Target, a DUF4174 domain-containing protein from Cyclobacteriaceae (possibly a single domain of it): MMILSLGIHEKPKQLEDFRWKNRLVLIFQNGSETNHVYSDSLMMEMKERKVLYFLIDKELKSNAEVNFSNTYLKDLKSRYQIGEESSSWILMGLDGGIKMRGEGDLNWNLIFKTIDSMPMRQSEIKSTK

Starting binder, a minibinder of 93 residues: DKDKKKYLKAFHKSLKDLRKKYKKIVKNSKSSKEVAKKIKKDEMLFLQFGQVLPTRDRVFELLEELDIDPKEKKETKELLTEMIEVFIEILKN

Predicted starting complex, target first:
Amino acid sequence: MMILSLGIHEKPKQLEDFRWKNRLVLIFQNGSETNHVYSDSLMMEMKERKVLYFLIDKELKSNAEVNFSNTYLKDLKSRYQIGEESSSWILMGLDGGIKMRGEGDLNWNLIFKTIDSMPMRQSEIKSTK
Amino acid sequence: DKDKKKYLKAFHKSLKDLRKKYKKIVKNSKSSKEVAKKIKKDEMLFLQFGQVLPTRDRVFELLEELDIDPKEKKETKELLTEMIEVFIEILKN
């Protein structure tokens, strides 16, 4: 029985389901609502680089449809959130490794430049022509 | 995994390309200061060098996973160490 070959449409339940497929940006807020409506141009830049963002506050906001449990979200905060009063963020590469992290406002231009310096991104650019 | 193998292949190629670029800069430079200036001036190269320092453990893990000649692995490790030292010098200035 080749269950994977049957086209199972179950939504991803964990970040590891994106390994080797997407780059991930985790954004942790400290209970404050921020502007999380990203422009079409920013969303296109994310799509071009296979970037998924996960804004993790009281609820999850993302450009991916996922089935993350509340227990899992709490675990992500426990493992990755830094700082007590400011937001924090993490950039994870295709290999699941942390490539950058910081506190305060996320600088998307720096994120994209960093991604563009990565080996697999360079390979993607050459293939696209 | 097919996706992982594709990643490792791109990783190996990028190390070879970075090694080639670095060696050319060293050959065409009169001092370590000149090497640092040339790397700092090229934003993409600077970012590529900068990735090595904070992700060093991960880079060496991936290097060990490559199915390549042990001599090449050793030479690549030595080169990466030298490049880290250059990047630290850039940050001091």
């Amino acid at each position: 029985m080749m269950i994977l070959s049957l086209g199972i449409h179950e939504k991803p339940k964990q970040l590891e389901d994106f390994r080797w497929k997407n780059r991930l940006v985790l954004i942790f807020q400290n209970g404050s609502e921020t502007n999380h409506v990203y422009s079409d141009s920013l969303m296109m830049e994310m799509k071009e680089r296979k970037v998924l963002y996960f804004l993790i506050d009281k609820e999850l906001k993302s450009n991916a449809e996922v089935n993350f449990s509340n227990t899992y979200l709490k675990d992500l905060k426990s493992r990755y959130q830094i700082g007590e009063e400011s937001s924090s963020w993490i950039l994870m590469g295709l290999d699941g490794g942390i490539k950058m992290r910081g506190e305060g406002d996320l600088n998307w231009n720096l994120i994209f430049k960093t991604i563009d310096s990565m080996p697999m991104r360079q390979s993607e650019i050459k293939s696209t022509k | 995994d097919k996706d992982k193998k594709k990643y490792l292949k791109a990783f190996h190629k990028s190390l070879k390309d970075l090694r080639k670029k670095y060696k050319k800069i060293v050959k065409n430079s009169k001092s370590s200061k000149e090497v640092a200036k040339k790397i700092k001036k090229d934003e993409m190269l600077f970012l590529q060098f900068g990735q090595v320092l904070p992700t060093r453990d991960r880079v060496f893990e991936l290097l060990e996973e490559l199915d390549i000649d042990p001599k090449e692995k050793k030479e690549t490790k030595e080169l990466l160490t030298e490049m880290i030292e250059v990047f630290i010098e850039i940050l001091k200035n």

The site on the target combines helical residues from K113 to K126, the strand residue K99, and loop residues including R19, W20, D95 and M118. Charged side chains lie among nonpolar ones here. All structures below are computer models, and every binding outcome is a prediction drawn from them, with nothing measured. The starting binder, which the model cannot place on the target with confidence, serves as the initial best design so far.

## Design 1: Y7→L, M44→N, Q48→Y

Together, Y7→L in the binder's helix 1 and M44→N and Q48→Y in its helix 3 are predicted to disfavor binding. They remove an aromatic ring at position 7, make position 44 polar and add a ring at position 48. Neither this variant nor the start has a reliable placement, so contacts cannot explain the decline. The starting sequence is kept.

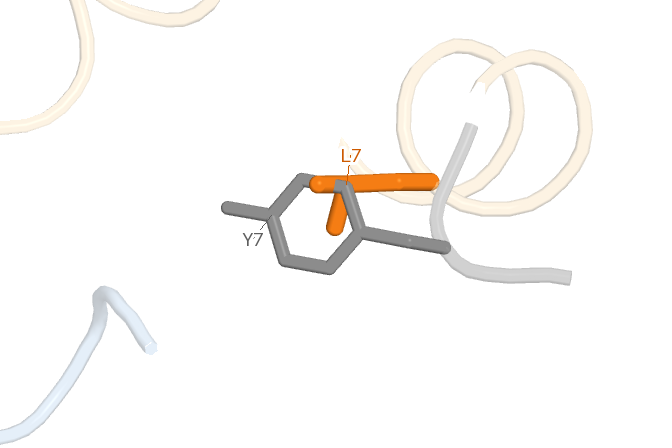
Y7→L, with the old binder laid onto the new pose, the old side chain gray and the new one orange; target residues, blue in these close-ups, are too distant to be drawn here. In every panel, a dashed line is a polar contact in that particular model; a bond that most other predictions lack is treated as absent in the text.

## Design 2: K6→I

From what the model says, K6→I in helix 1 likely has little effect on binding. A flexible, positive side chain becomes branched and nonpolar, but the binder's position on the target remains uncertain. The substitution is not retained.

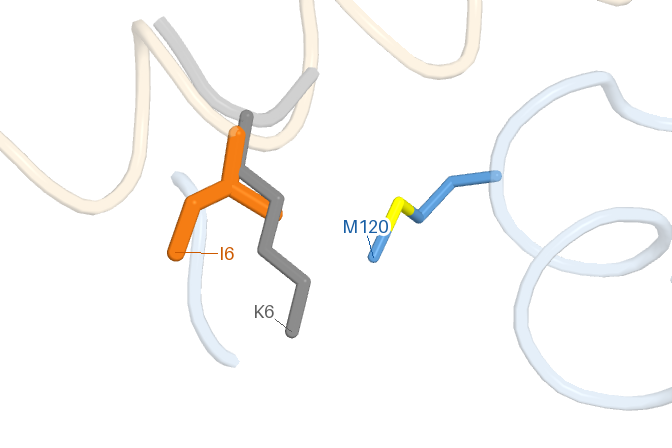
K6→I in the binder, shown with target M120.

## Design 3: R58→L

Think of R58→L in helix 3 as a large predicted upgrade to binding. The binder now takes up a definite position, with L58 resting against target D95. The target's R19 and K99 are nearby, so removing arginine may relieve repulsion between positive charges, although there is no dependable earlier structure to confirm this.

In the new complex, helix 1 of the binder lies along target W20, P119 and M120, while helix 3 meets K113, D116 and S117. This becomes the best design so far.

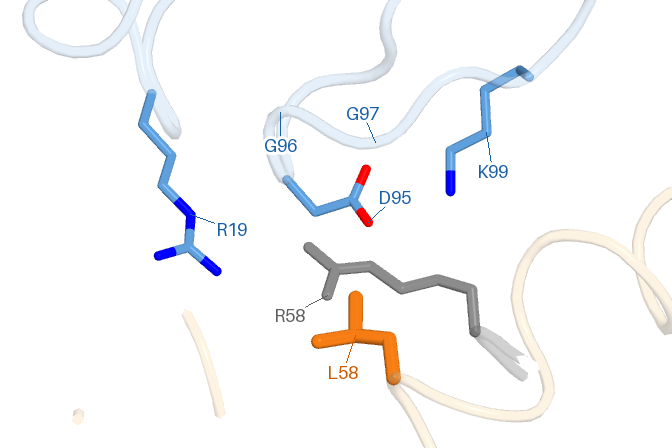
R58→L in the binder, shown with target R19, D95 and K99.

## Design 4: K13→E, E43→N, Q48→A

The combination of K13→E in helix 1 with E43→N and Q48→A in helix 3 seems to diminish predicted affinity sharply. Binder K13 sits near the like charge of target K126, but the negative E13 forms no salt bridge there and only grazes S123. Binder E43 lies against target K113 and pairs with its charge, whereas neutral N43 holds no steady contact. Shortening Q48 to alanine leaves just a light touch on target S117 and P119.

Helix 1 also shifts, losing contacts with target W20, P119 and M120 while gaining others with K21, L94 and D95. The broken salt bridge is a plausible cost, but the three effects cannot be separated. Design 3 stands.

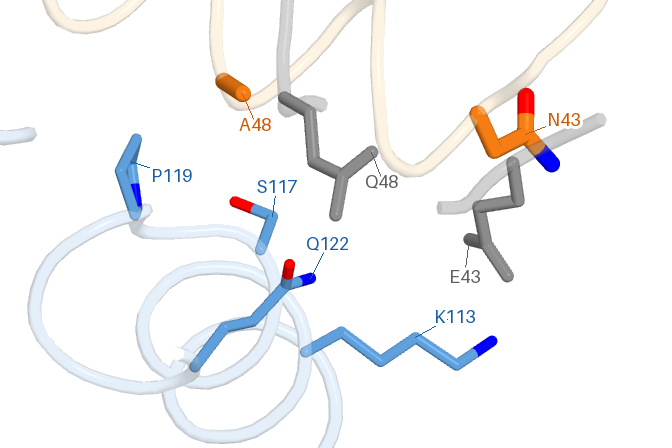
Q48→A and E43→N in the binder, shown with target K113, S117, P119 and Q122.

## Design 5: Y7→R, S14→I, Q48→L

All told, the variant with Y7→R and S14→I in helix 1 and Q48→L in helix 3 is predicted to bind much more weakly. It no longer has a dependable placement. In design 3, binder Y7 lies against target W20 and M120, S14 against P119, and Q48 against S117. A charged arginine is probably a poor substitute for a ring beside tryptophan and methionine, though either of the other substitutions could contribute. None is kept.

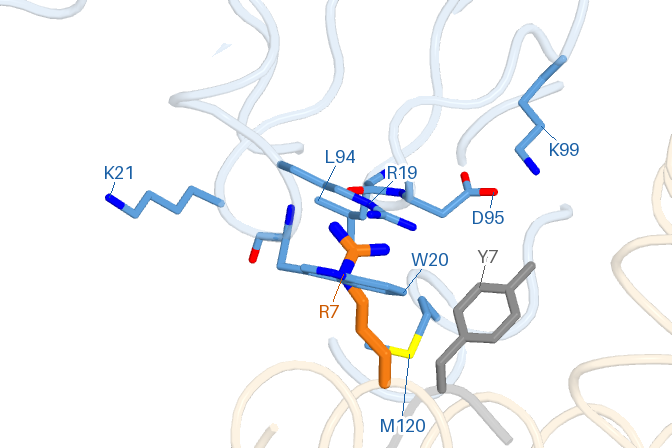
Y7→R, with the variant laid onto the earlier design's pose, among target residues including R19, W20, K21 and M120.

## Design 6: K4→R, Y7→R, E43→A

Making K4→R and Y7→R in helix 1 along with E43→A in helix 3 strongly disfavors binding in the model. Again the binder cannot be placed reliably. K4→R preserves the charge of a residue touching target W20, while E43→A removes the carboxylate that pairs with target K113. Y7→R is shared with design 5, and the loss of E43 with design 4, which casts suspicion on both without isolating either. Design 3 remains the best design so far.

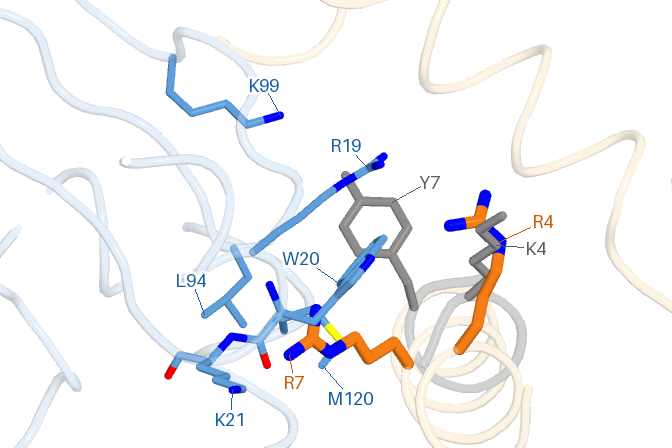
Y7→R and K4→R, with the variant laid onto the earlier design's pose, near target R19, W20, K21 and M120.

## Design 7: D3→E, K4→S, P54→A

According to the model, D3→E and K4→S in helix 1 with P54→A in helix 3 likely leave binding about the same. Binder E3 keeps the contact that D3 makes with target W20, while the short S4 mostly gives up that of K4. Binder P54 only brushes target I98 and K99, whereas A54 settles against K99.

Elsewhere, binder T55 gains a hydrogen bond to K99, but Q51 loses its bond to target S117 and A10 leaves M120. These gains and losses may cancel. The set is not carried forward.

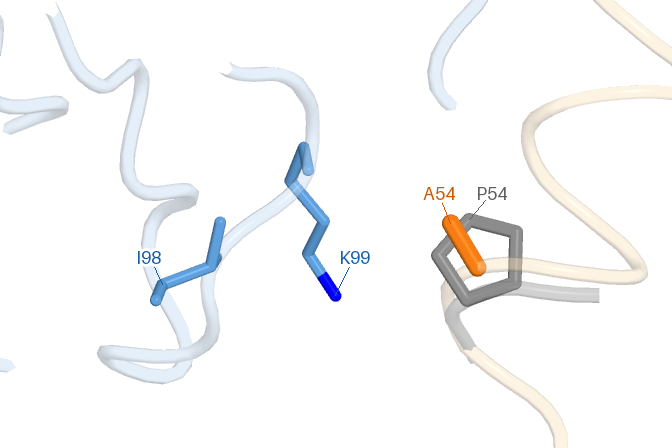
P54→A in the binder, shown with target I98 and K99.

## Design 8: L47→Y

L47→Y in helix 3 amounts to a large predicted downgrade to binding. Leucine lies against target K113, and tyrosine keeps that contact while also reaching L110. The contacts alone therefore do not explain the loss. One possibility is that the larger, rigid ring fits poorly between the binder and target helices. L47 stays.

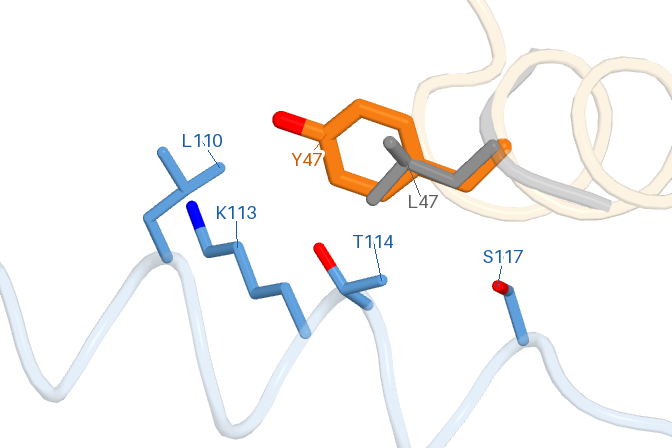
L47→Y in the binder, shown with target L110, K113, T114 and S117.

## Design 9: M44→S

M44→S in helix 3 seems to diminish affinity in the prediction. The long, flexible methionine covers target D116 and S117, whereas serine only skims S117. Binder Q51 also loses its hydrogen bond to S117. Although these target residues are polar, a small polar partner apparently cannot replace the surface that methionine buries. M44 is retained.

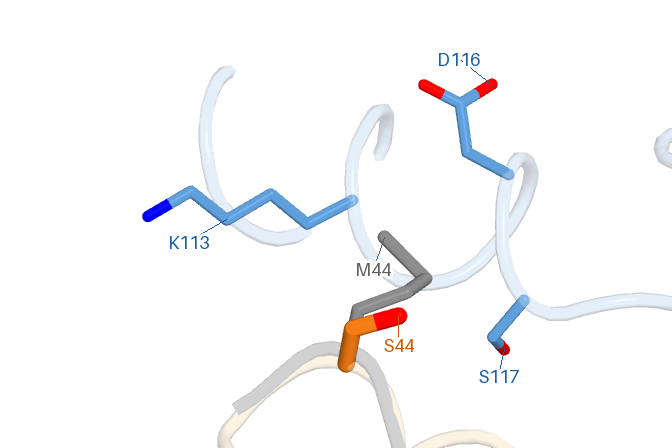
M44→S in the binder, shown with target K113, D116 and S117.

## Design 10: Y7→V

Overall, the Y7→V variant is expected to bind the target far more weakly. Valine still touches target W20 and M120 and adds L94, but the contacts around it rearrange. Binder D3 moves from W20 to K21, K6 leaves M120, and A10 leaves P119. New contacts from binder F11 to M120 and from S14 to the backbone of P119 evidently do not compensate.

The likely lesson is that a small branched side chain cannot seat helix 1 as a broad, flat ring does. Design 3 is still the best design so far.

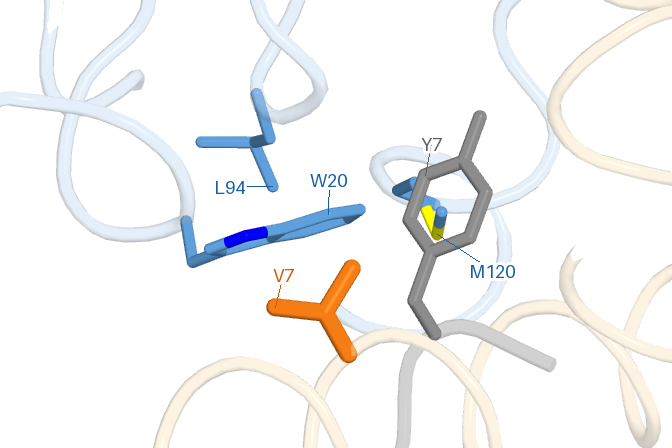
Y7→V, with the old binder laid onto the new pose, shown with target W20, L94 and M120.

## Design 11: K4→L

K4→L within the binding region of helix 1 has a neutral predicted influence on binding. Both side chains rest on target W20, lysine presumably through its hydrocarbon stem. The positive charge thus appears dispensable, and a fully nonpolar replacement offers no clear benefit. K4 is left in place.

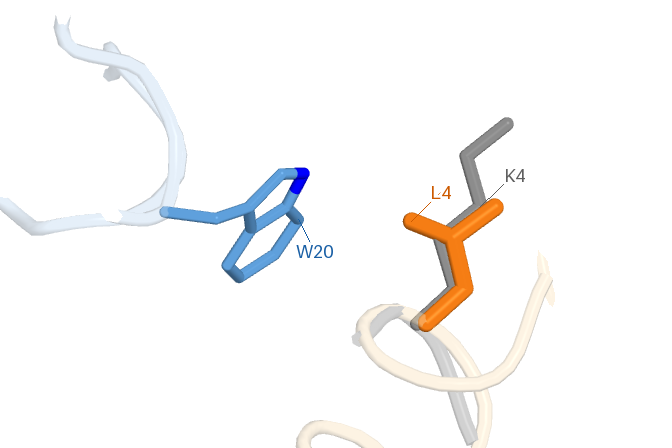
K4→L in the binder, shown with target W20.

## Design 12: Y7→F

From what the model says, Y7→F in helix 1 likely enhances binding. Phenylalanine preserves the ring against target W20 and M120 and also contacts D95. Binder T55 gains a hydrogen bond to target K99 as Q51 loses its bond to S117, but the same exchange brings no benefit in design 7.

A likelier explanation is that removing the hydroxyl lets the ring fit more closely without burying a polar group. This is the new best design so far, carrying F7 and L58.

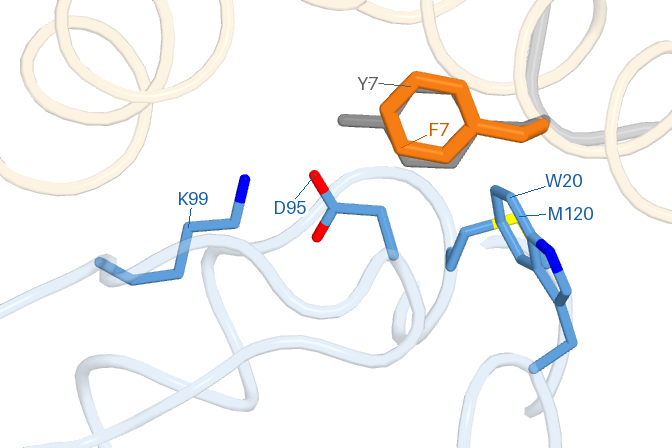
Y7→F in the binder, shown with target W20, D95, K99 and M120.

## Design 13: S14→F, P54→V, L58→Y

Think of S14→F in helix 1, together with P54→V and L58→Y in helix 3, as a predicted upgrade to binding. Binder F14 extends serine's contact with target P119 to Q122, and aromatic rings generally sit well against proline. V54 lies against target K99, as P54 does in design 12, and restores a backbone NH that may steady the helix. Y58 keeps leucine's contact with target D95, adds W20, and forms a hydrogen bond to R19.

Binder D17 also gains a salt bridge to target K126, while K4 withdraws from W20 and A10 from P119 and M120. The credit belongs to the three substitutions as a group, and all are carried forward in the best design so far.

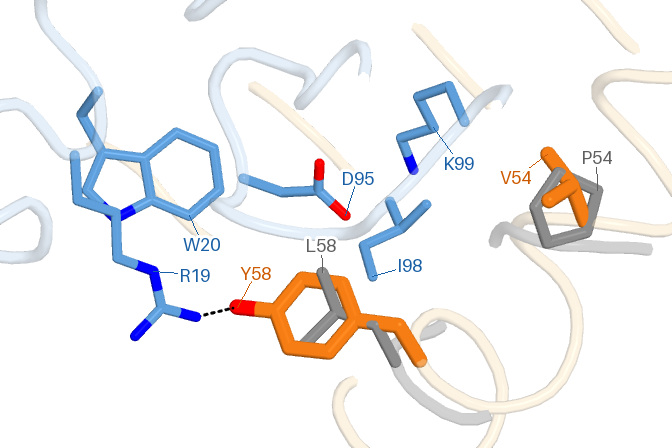
L58→Y and P54→V in the binder, shown with target R19, W20, D95, I98 and K99.

## Design 14: K6→I, A10→V, Q51→W

Combining K6→I and A10→V in helix 1 with Q51→W in helix 3 appears to lower the modeled affinity. I6 gives up lysine's contact with target M120, but V10 presses on P119, M120 and S123, which alanine hardly reaches. W51 keeps glutamine's contacts with target S117 and M118, adds K99 and P119, and hydrogen bonds to S117.

Binder L47 and Q48 gain contacts too. Farther along helix 3, however, T55 loses its bond to K99, and Y58 lets go of R19 and W20. The added bulk may lever that end of the helix away, though no single substitution can be blamed. Design 13 is kept.

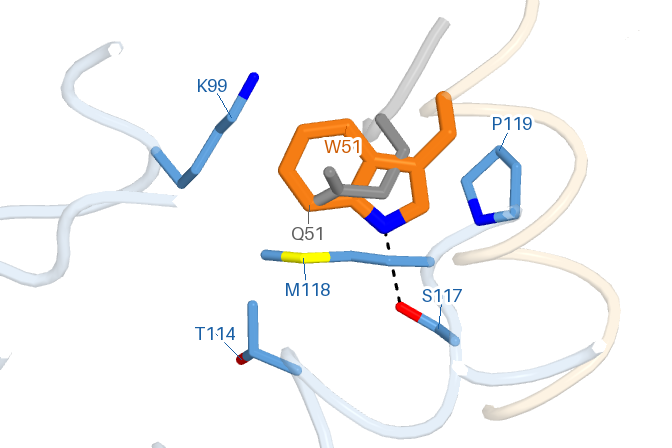
Q51→W in the binder, shown with target K99, S117, M118 and P119.

## Design 15: Y58→H

All told, the Y58→H variant is predicted to bind about as well as design 13. Histidine still lies against target W20 and D95, and it hydrogen bonds to D95 in place of R19. Binder K4 also regains contact with W20. This position in helix 3 seems to accept either polar ring, so the bond to R19 is probably replaceable. With no clear gain, Y58 stays.

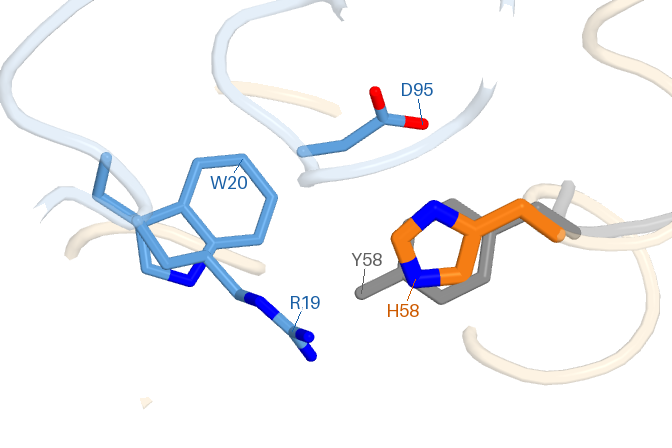
Y58→H in the binder, shown with target R19, W20 and D95.

## Design 16: F7→I

F7→I within the binding region of helix 1 is predicted to disfavor binding strongly. Isoleucine retains target W20 and M120 but loses D95. Binder M44 picks up target K113, yet T55 loses its bond to K99, and Y58 parts from R19 and W20. As with valine in design 10, being nonpolar is apparently not enough, and the ring's shape seems to support the surrounding contacts. F7 is retained.

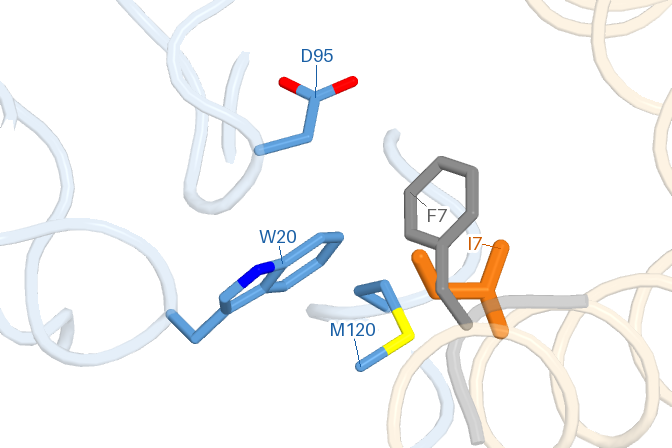
F7→I in the binder, shown with target W20, D95 and M120.

## The resulting binder

The best design overall is design 13: DKDKKKFLKAFHKFLKDLRKKYKKIVKNSKSSKEVAKKIKKDEMLFLQFGQVLVTRDYVFELLEELDIDPKEKKETKELLTEMIEVFIEILKN

It differs from the start by Y7→F, S14→F, P54→V and R58→Y. Its modeled interface is confident, and its predicted binding is far better than that of the starting sequence.

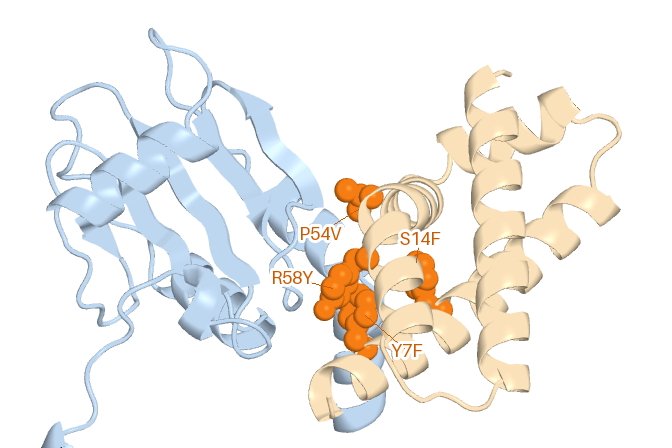
The whole final complex, with the target pale blue, the binder pale orange, and side chains that differ from the start as orange spheres.

## What this target wants from a binder

The predictions favor an interface carried by two binder helices. In helix 1, position 7 needs an aromatic ring against target W20 and M120, with phenylalanine preferred to tyrosine. Binder F11 and F14 cover target P119 and D17 pairs with K126, although none of the three is tested alone. Position 4 is more permissive.

In helix 3, the predictions favor a long side chain such as methionine at 44, over target D116 and S117, and leucine at 47, against K113. An acidic residue at 43, paired with K113, and the glutamines at 48 and 51, beside S117, look worth keeping, though that evidence comes from combined substitutions. Binder V54 and T55 meet target K99. Position 58 does well with a largely uncharged side chain against target D95, whether leucine, tyrosine or histidine.

The clearest things to avoid are arginine at 58, valine or isoleucine at 7, serine at 44 and tyrosine at 47. Arginine at 7 and extra bulk at 10 and 51 are also suspect. Added contacts do not by themselves improve predicted binding, especially when they come at the expense of those around target W20.